# Redesigning a minibinder against a Staphylococcus restriction subunit

The target was restriction endonuclease subunit S from Staphylococcus, possibly just one domain of it.

Target sequence: MKIKLQQKINIISGSLISRLKQVEDGKTYDIYDQNRLAIDNDVVLDTKENYRKVTIDQKCNATKVYGGEIVLNMMSGECVIVSSINKPMILPYNYVILEPKSADILKEFIVYWFSYSDDAKSQIEESLQGSTKVKKISLQSLKSFEIEVPTLRKQEVLSKIFKKRKDLKRLQQQKELLERKKMSLVLKELEV

Starting binder: SEEEDAEMLRQVRAKRRALRAELRAEQAILRRLRRSGGSDDIRERIPEVLVMISLLRQALQTVDDMDRLIQDMMRIRRRLRRAQ

The predicted pose of the binder on its target:
């Protein structure tokens, strides 16, 4: 039985960075971006991280994301669990935090559902096709996405299959990198 | 669905076969390098072949885990059908 996403998941919008009041004596935060999302999506290598920063008052109501929280990119549909970090990051408006309302839906299942399921893919594509200006999932559309939430055991097994599929993809990428290095060495030998 | 599970299982088993063939090929390369004697170029290649063998073994373990997990899903789906 399918239910609306908002029935099981709190959706917390990111902040419009241009509207944050920057101050000289505030607290400085890194801004979450696509580089960070790639890291959280287990994309390894290589580029040095260089985050845009803001300095804001502690009372400022900017959306902060912490390690272990779920982030969804509203422009791409990419979904990740934020890796362990010591300090929160400011979340920009093109992202949302997905927060399970109760323990009957696993964080790993939510990431699986958005990342792999045909059901989510179809709804994301429909939402993006309806956009007239910027291709983006609207908050209204996201709240109305329909998800079937299976038993916790089924959620766990599906999430583990997804994780193993990602692991295999990463191993394949490592193999390909080593094969390119091997080919380069062979070509140098032939040049002599 | 059962069709989706069966398709995933076919893909996983095809990948296992391909990885086993790749592993056998790398092991044959390693044996050949070890028999060829000790030029500097040969000594430099053995560690890279060993890394490749390690990656292929890790990939095979991952595929074996996926096979078991897909079979677990098929068992769960069968039990839910019987409970209805």
């Amino acid at each position: 039985m399918k239910i609306k996403l908002q029935q099981k998941i709190n959706i917390i919008s990111g902040s419009l960075i241009s509207r944050l009041k920057q101050v000289e004596d505030g607290k400085t935060y890194d801004i979450y971006d696509q580089n960070r999302l790639a890291i959280d999506n287990d994309v390894v290598l290589d580029t040095k991280e260089n985050y845009r920063k803001v300095t804001i008052d502690q009372k400022c109501n900017a959306t902060k994301v912490y390690g272990g929280e779920i982030v969804l990119n509203m422009m791409s549909g990419e979904c990740v669990i934020v890796s362990s970090i010591n300090k929160p990051m400011i979340l920009p408006y093109n992202y949302v935090i997905l927060e399970p309302k109760s323990a009957d839906i696993l964080k790993e299942f939510i990431v699986y559902w958005f990342s792999y399921s045909d059901d989510a893919k179809s709804q994301i594509e429909e939402s993006l096709q309806g956009s007239t200006k910027v291709k983006k999932i609207s908050l209204q559309s996201l709240k109305s996405f329909e998800i079937e939430v299976p038993t916790l055991r089924k959620q766990e097994v599906l999430s583990k299959i997804f994780k193993k599929r990602k692991d295999l993809k990463r191993l394949q990428q490592q193999k390909e990198l080593l094969e390119r290095k091997k080919m380069s060495l062979v070509l140098k030998e032939l040049e002599v | 669905s059962e069709e989706e599970d069966a398709e995933m299982l076919r893909q996983v088993r095809a990948k296992r076969r391909a990885l086993r063939a790749e592993l056998r090929a790398e092991q044959a390369i390693l044996r050949r390098l070890r028999r060829s004697g000790g030029s500097d170029d040969i000594r430099e290649r053995i560690p890279e072949v060993l890394v490749m063998i390690s990656l292929l073994r890790q990939a095979l373990q991952t595929v074996d885990d996926m096979d078991r997990l897909i079979q677990d899903m098929m068992r769960i789906r069968r039990r839910l059908r019987r409970a209805q």

All structures and binding effects here were computed, so they are plausible estimates rather than measurements.

## D72E

In the model, D72E appeared to improve binding. The binder's Asp72, on its second helix, had made no lasting contact with the target, whereas Glu72 lay against the target's Arg153 and formed a salt bridge with it. Glutamate carries the same charge as aspartate on a side chain one carbon longer, and that extra reach probably made the pairing possible. This candidate became the parent sequence.

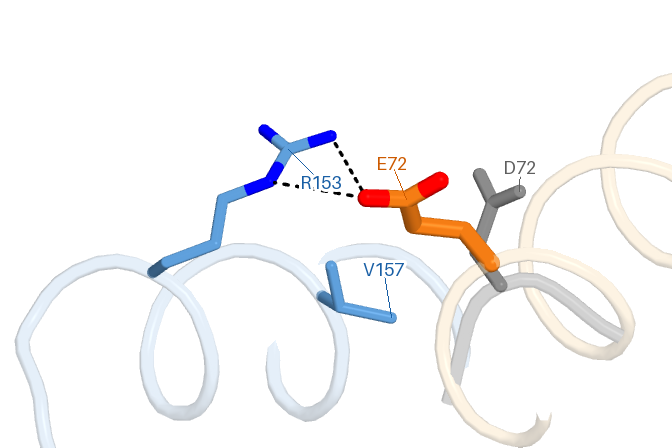
D72E beside the target's Arg153 and Val157, with the old side chain in gray, the new one in orange and target residues in blue. The close-ups each come from a single predicted structure, whose polar contacts are dashed; the text counts only contacts that most of the models share.

## M66R

The predicted effect of M66R was neutral. On the binder's second helix, Met66 had rested against the target's Lys164 and Arg165. The binder now docked differently, with Arg66 hydrogen bonding to Gln174 and touching Lys175 and Leu178. A positive charge may have been unwelcome at the old, basic site, but the new arrangement offered no gain, and the parent stayed.

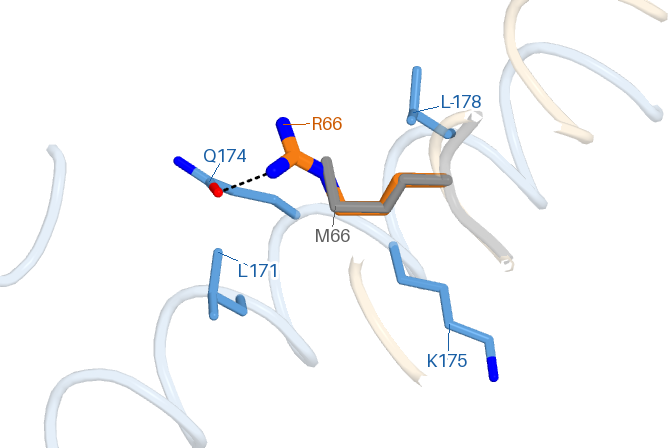
M66R near the target's Leu171, Gln174, Lys175 and Leu178, with the old binder superimposed on the new pose.

## K15R

The K15R candidate was predicted to perform on par with the parent sequence. Lys15, on the binder's first helix, had only grazed the target's Leu168 and Gln172. Arg15 made fuller contact with Leu168, but this exchange of positive side chains apparently added too little to matter and was not kept.

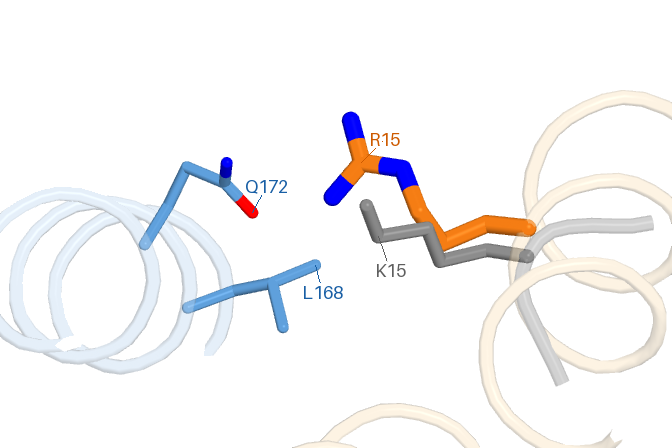
K15R with the target's Leu168 and Gln172.

## L55M/L56M/A59S/I70V

L55M/L56M/A59S/I70V seemed to leave modelled binding no better or worse. The binder did, however, adopt another pose. Its Leu55 had touched the target's Gln174 and Lys175, while Met55 met Ile161, Lys164 and Arg165. Position 56 moved from Lys175 to Lys164, and position 70 went the opposite way, from Ile161 to Leu178. Ser59, like the alanine before it, only brushed Leu168 and Leu171. The second helix evidently had another, comparable way to lie against this surface. None of the substitutions was retained.

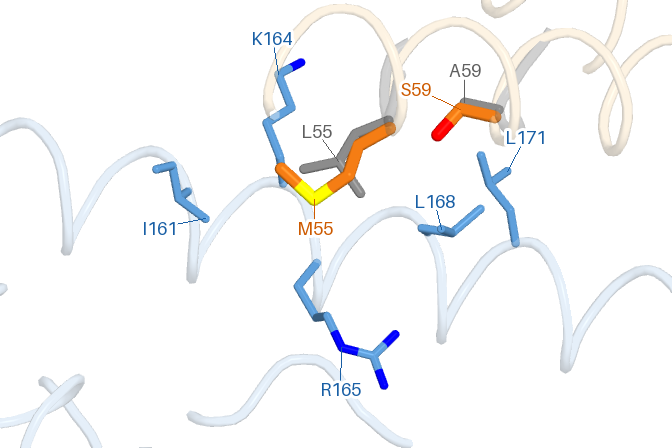
L55M and A59S with the target's Ile161, Lys164, Arg165, Leu168 and Leu171, the old binder overlaid on the new pose.

## E26K/M52Y/A59Y/E72L

For E26K/M52Y/A59Y/E72L, the computed effect on binding was neutral. Reversing the charge at binder position 26 removed a salt bridge to the target's Lys182. Position 72 lost its bridge to Arg153 and, in a rearranged complex, placed its leucine against Lys182.

Tyr52 sat by Lys160, Ile161 and Lys164, far from Met52's partners Lys175, Leu178 and Glu179. Tyr59 covered Lys164, Asp167, Leu168 and Leu171, much more than alanine had reached. The broad aromatic contacts may have offset the lost charge pairs. The parent was unchanged.

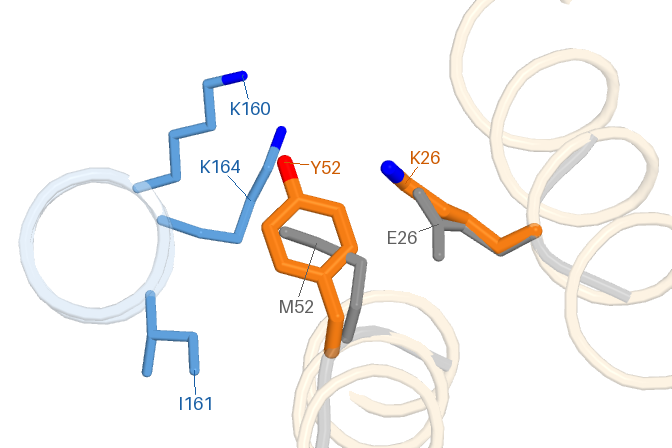
M52Y and E26K, with the target's Lys160, Ile161 and Lys164 drawn and the old binder superimposed on the new pose.

## V51M/M52Y/L55Q/V63L

Against the target, V51M/M52Y/L55Q/V63L was predicted to do worse than the parent sequence. Most contacts survived: the binder's Met51 still touched the target's Leu178, Leu63 still touched Leu168, and Tyr52 kept methionine's partners while adding a hydrogen bond to Glu179. Gln55, however, only skimmed the Gln174 and Lys175 that leucine had rested against.

Looser contact there, or crowding from the larger side chains elsewhere, could have been responsible. The effects could not be separated, and the set was dropped.

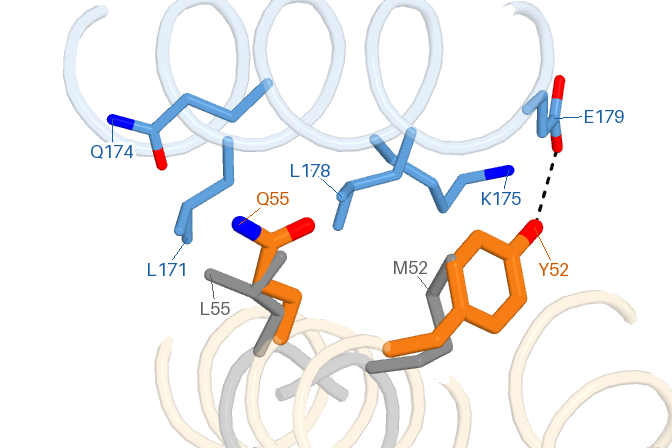
M52Y and L55Q among the target's Leu171, Gln174, Lys175, Leu178 and Glu179.

## L55A

L55A appeared to make no difference to binding in the model. Trimming the binder's leucine to a methyl group removed its contacts with the target's Gln174 and Lys175, and the binder settled elsewhere, with Ala55 just grazing Lys164 and Leu168. Leucine may therefore have helped specify the pose without being essential to predicted binding strength. It stayed in the parent.

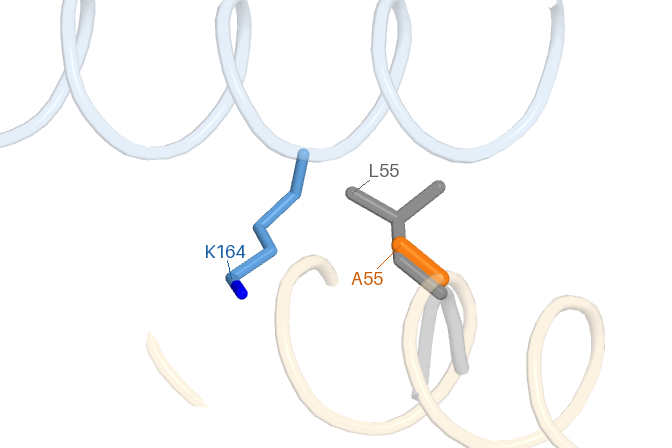
L55A near the target's Lys164, with the old binder overlaid on the new pose.

## D65P

The predicted effect of D65P was neutral. The binder's Asp65 had formed a salt bridge with the target's Lys164, while Pro65 touched Lys175 in a different docking arrangement. Proline has no charge, cannot donate a backbone hydrogen bond and tends to kink helices, so a penalty would have been unsurprising. The contacts did not explain its absence. Asp65 was kept.

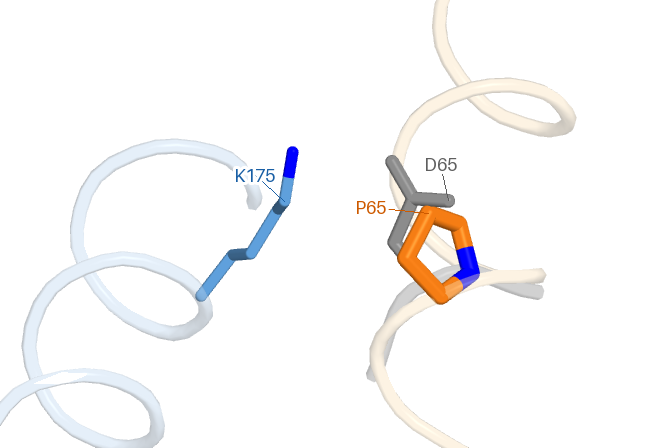
D65P beside the target's Lys175, with the old binder superimposed on the new pose.

## L19A/E26D/E48Q/L55F

The L19A/E26D/E48Q/L55F candidate fell below the parent sequence in predicted binding. The pose shifted, and the binder's shorter Asp26 lost the salt bridge that Glu26 had made with the target's Lys182. Uncharged Gln48 brushed Leu178, where Glu48 had brushed Lys181. Phe55 retained leucine's contacts with Gln174 and Lys175, and position 19 had no consistent target partner in either form.

Weaker charge pairing near these lysines was one possible cause, although an earlier candidate had lost the same bridge at no net cost. Shrinking Leu19 might also have loosened the binder's own fold. Nothing was carried forward.

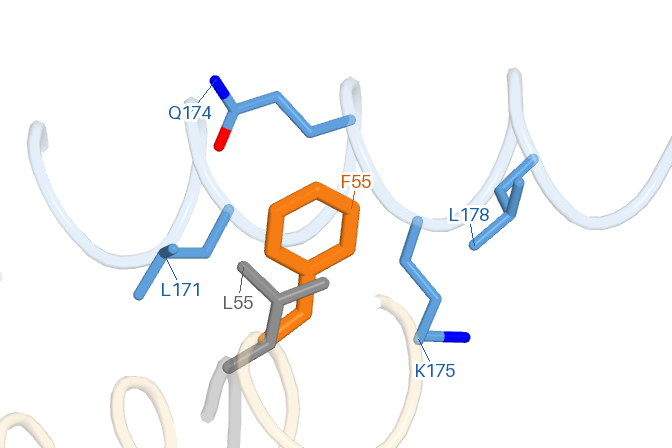
L55F with the target's Leu171, Gln174, Lys175 and Leu178.

## M8E/D41S/V51E/A59Q

In the model, M8E/D41S/V51E/A59Q appeared to strengthen binding. The binder's Ala59 had scarcely reached the target's Leu168 and Leu171. Gln59 lay against both, as well as Lys175, and hydrogen bonded to Gln172 and Lys175. Glutamine plausibly suited this mixed patch because its carbon stem could cover the leucines while its amide reached polar neighbors.

On the first helix, Glu8 replaced methionine's faint contact with Ile161 with a salt bridge to Arg165. Ser41 touched Glu189, where aspartate had made no stable contact and might have been repelled. Glu51 kept valine's contact with Leu178. Elsewhere, the binder's Glu48 gained a salt bridge to Lys181 and contact with Lys182, and its Ile76 reached Lys154.

No single substitution could be credited, and together they formed the new parent sequence.

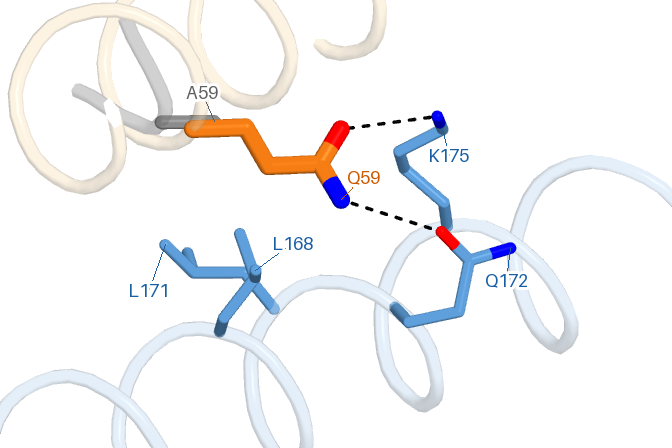
A59Q among the target's Leu168, Leu171, Gln172 and Lys175.

## L55M

The computed effect of L55M was neutral. The binder's Met55 kept leucine's contact with the target's Gln174 but traded Lys175 for Leu178, and neighboring Leu56 also lost touch with Lys175. A flexible hydrophobic side chain of similar size seemed merely to redistribute the contacts, so Leu55 remained.

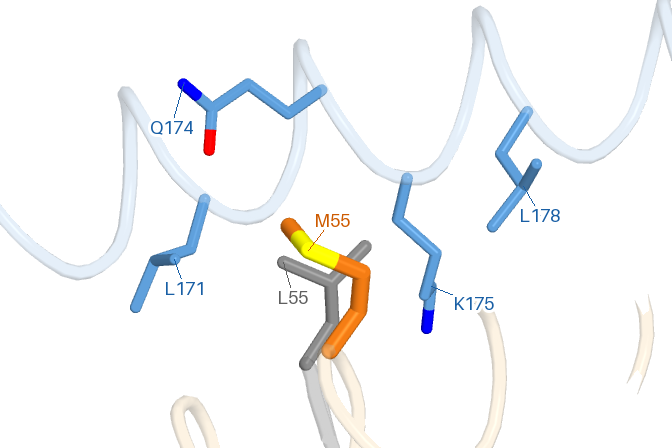
L55M with the target's Leu171, Gln174, Lys175 and Leu178.

## D65E

The D65E candidate was predicted to match the parent sequence. Both binder side chains lay against the target's Lys164 and formed a salt bridge with it. Unlike at position 72, aspartate already reached its partner, which probably left an extra carbon nothing to add. The substitution was not adopted.

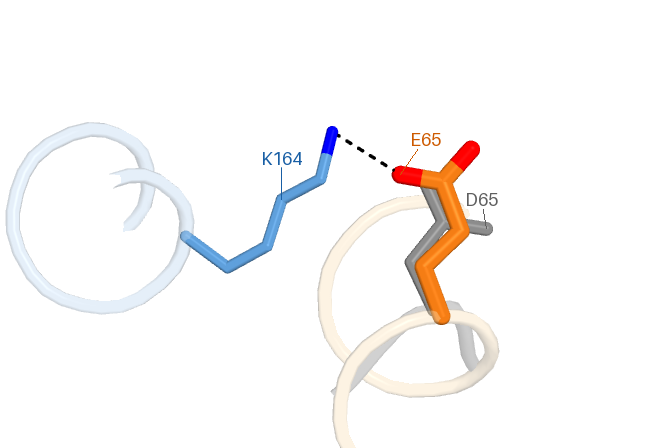
D65E next to the target's Lys164.

## E48Y

E48Y seemed to leave modelled binding where it was. Like Glu48, the binder's Tyr48 touched the target's Leu178, Lys181 and Lys182. It also reached Leu185 but gave up the salt bridge to Lys181. Wider nonpolar contact may have roughly balanced the lost charge pair, and the parent kept its glutamate.

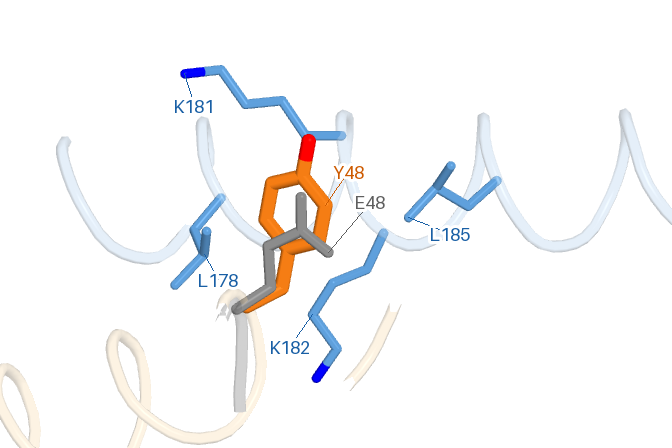
E48Y against the target's Leu178, Lys181, Lys182 and Leu185.

## E51V

Restoring the original valine with E51V had a neutral predicted effect. Either binder residue touched the target's Leu178, although with valine the nearby bridge from Glu48 to Lys181 disappeared. This suggested that neither Glu51 nor that bridge was needed for the earlier gain from M8E/D41S/V51E/A59Q. With no advantage to reverting, Glu51 stayed.

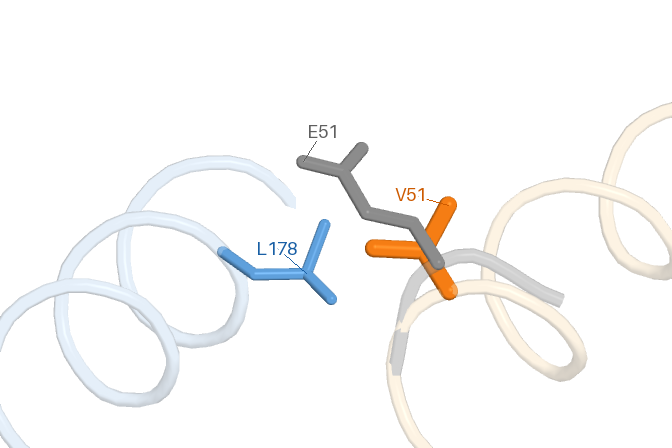
E51V beside the target's Leu178.

## L55I

Against the target, L55I was predicted to perform about as well as the parent sequence. The binder's Ile55 retained the target's Gln174 and Lys175 and added Leu171, but Leu56 and Gln59 no longer packed against Lys175. The differently branched side chain apparently gained about as much as its neighbors lost, and it was not kept.

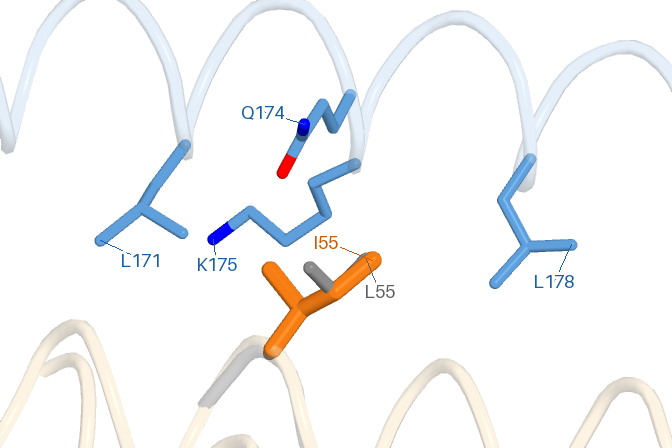
L55I with the target's Leu171, Gln174, Lys175 and Leu178.

## M66E

In the model, M66E appeared neither to help nor to hurt binding. The binder's Met66 had rested against the target's Lys164 and Arg165. Glu66 kept only Arg165, adding a salt bridge to it, while Ile76 lost contact with Lys154. Arg165 already had an acidic partner in the parent's Glu8, which may have limited the value of another. Met66 remained.

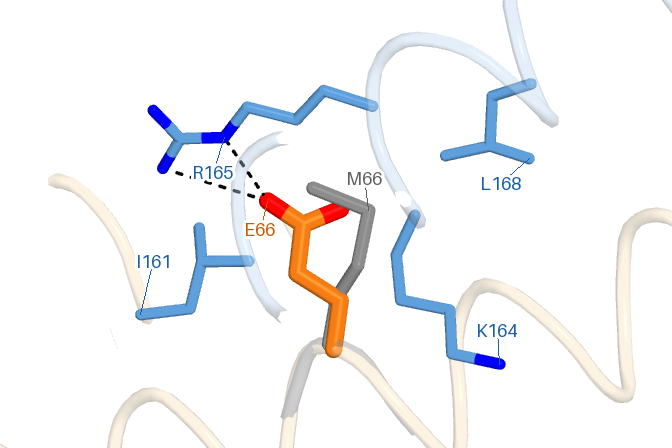
M66E near the target's Ile161, Lys164, Arg165 and Leu168.

## The final design

The best design combined D72E with M8E/D41S/V51E/A59Q. It was predicted to bind far better than the starting sequence, and its interface was modelled with confidence.

Final binder: SEEEDAEELRQVRAKRRALRAELRAEQAILRRLRRSGGSDSIRERIPEVLEMISLLRQQLQTVDDMDRLIQEMMRIRRRLRRAQ

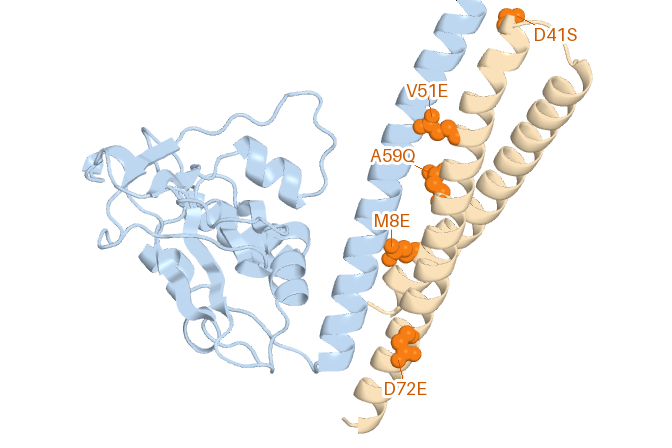
The final complex, with the target in pale blue, the binder in pale orange and side chains that differ from the start as orange spheres.

## What the predictions favor

The target offered a long helical surface, from Arg153 to Glu189, with hydrophobic patches among many positive charges. The predictions favored acidic binder residues long enough to reach those charges. Glu72 opposite Arg153 was the only substitution that helped on its own. Glu8, Glu22 and Glu26 paired with Arg165, Lys175 and Lys182, while either acid served at position 65 against Lys164.

The binder's second helix carried most of the packing. Met52, Leu55 and Leu56 covered the region from Gln174 to Glu179, Thr62 and Val63 met Leu168, and Leu69, Ile70, Met73 and Ile76 covered Arg153 to Ile161. Glutamine at 59, combining packing with hydrogen bonds, and serine at 41, facing Glu189, belonged to the best design, though neither was tested alone.

Several positions were flexible: 48 accepted glutamate or tyrosine, 51 glutamate or valine, 55 leucine, methionine or isoleucine, and 66 methionine or glutamate. Extra contacts there did not raise predicted affinity.

The predictions argued against V51M/M52Y/L55Q/V63L, which put more bulk and a polar residue into the hydrophobic face, and L19A/E26D/E48Q/L55F, which among other changes shortened or neutralized acids near the target's lysines. Where the binding pose matters, they also favored avoiding alanine at 55, proline at 65 and arginine at 66, each of which moved the binder for no computed gain.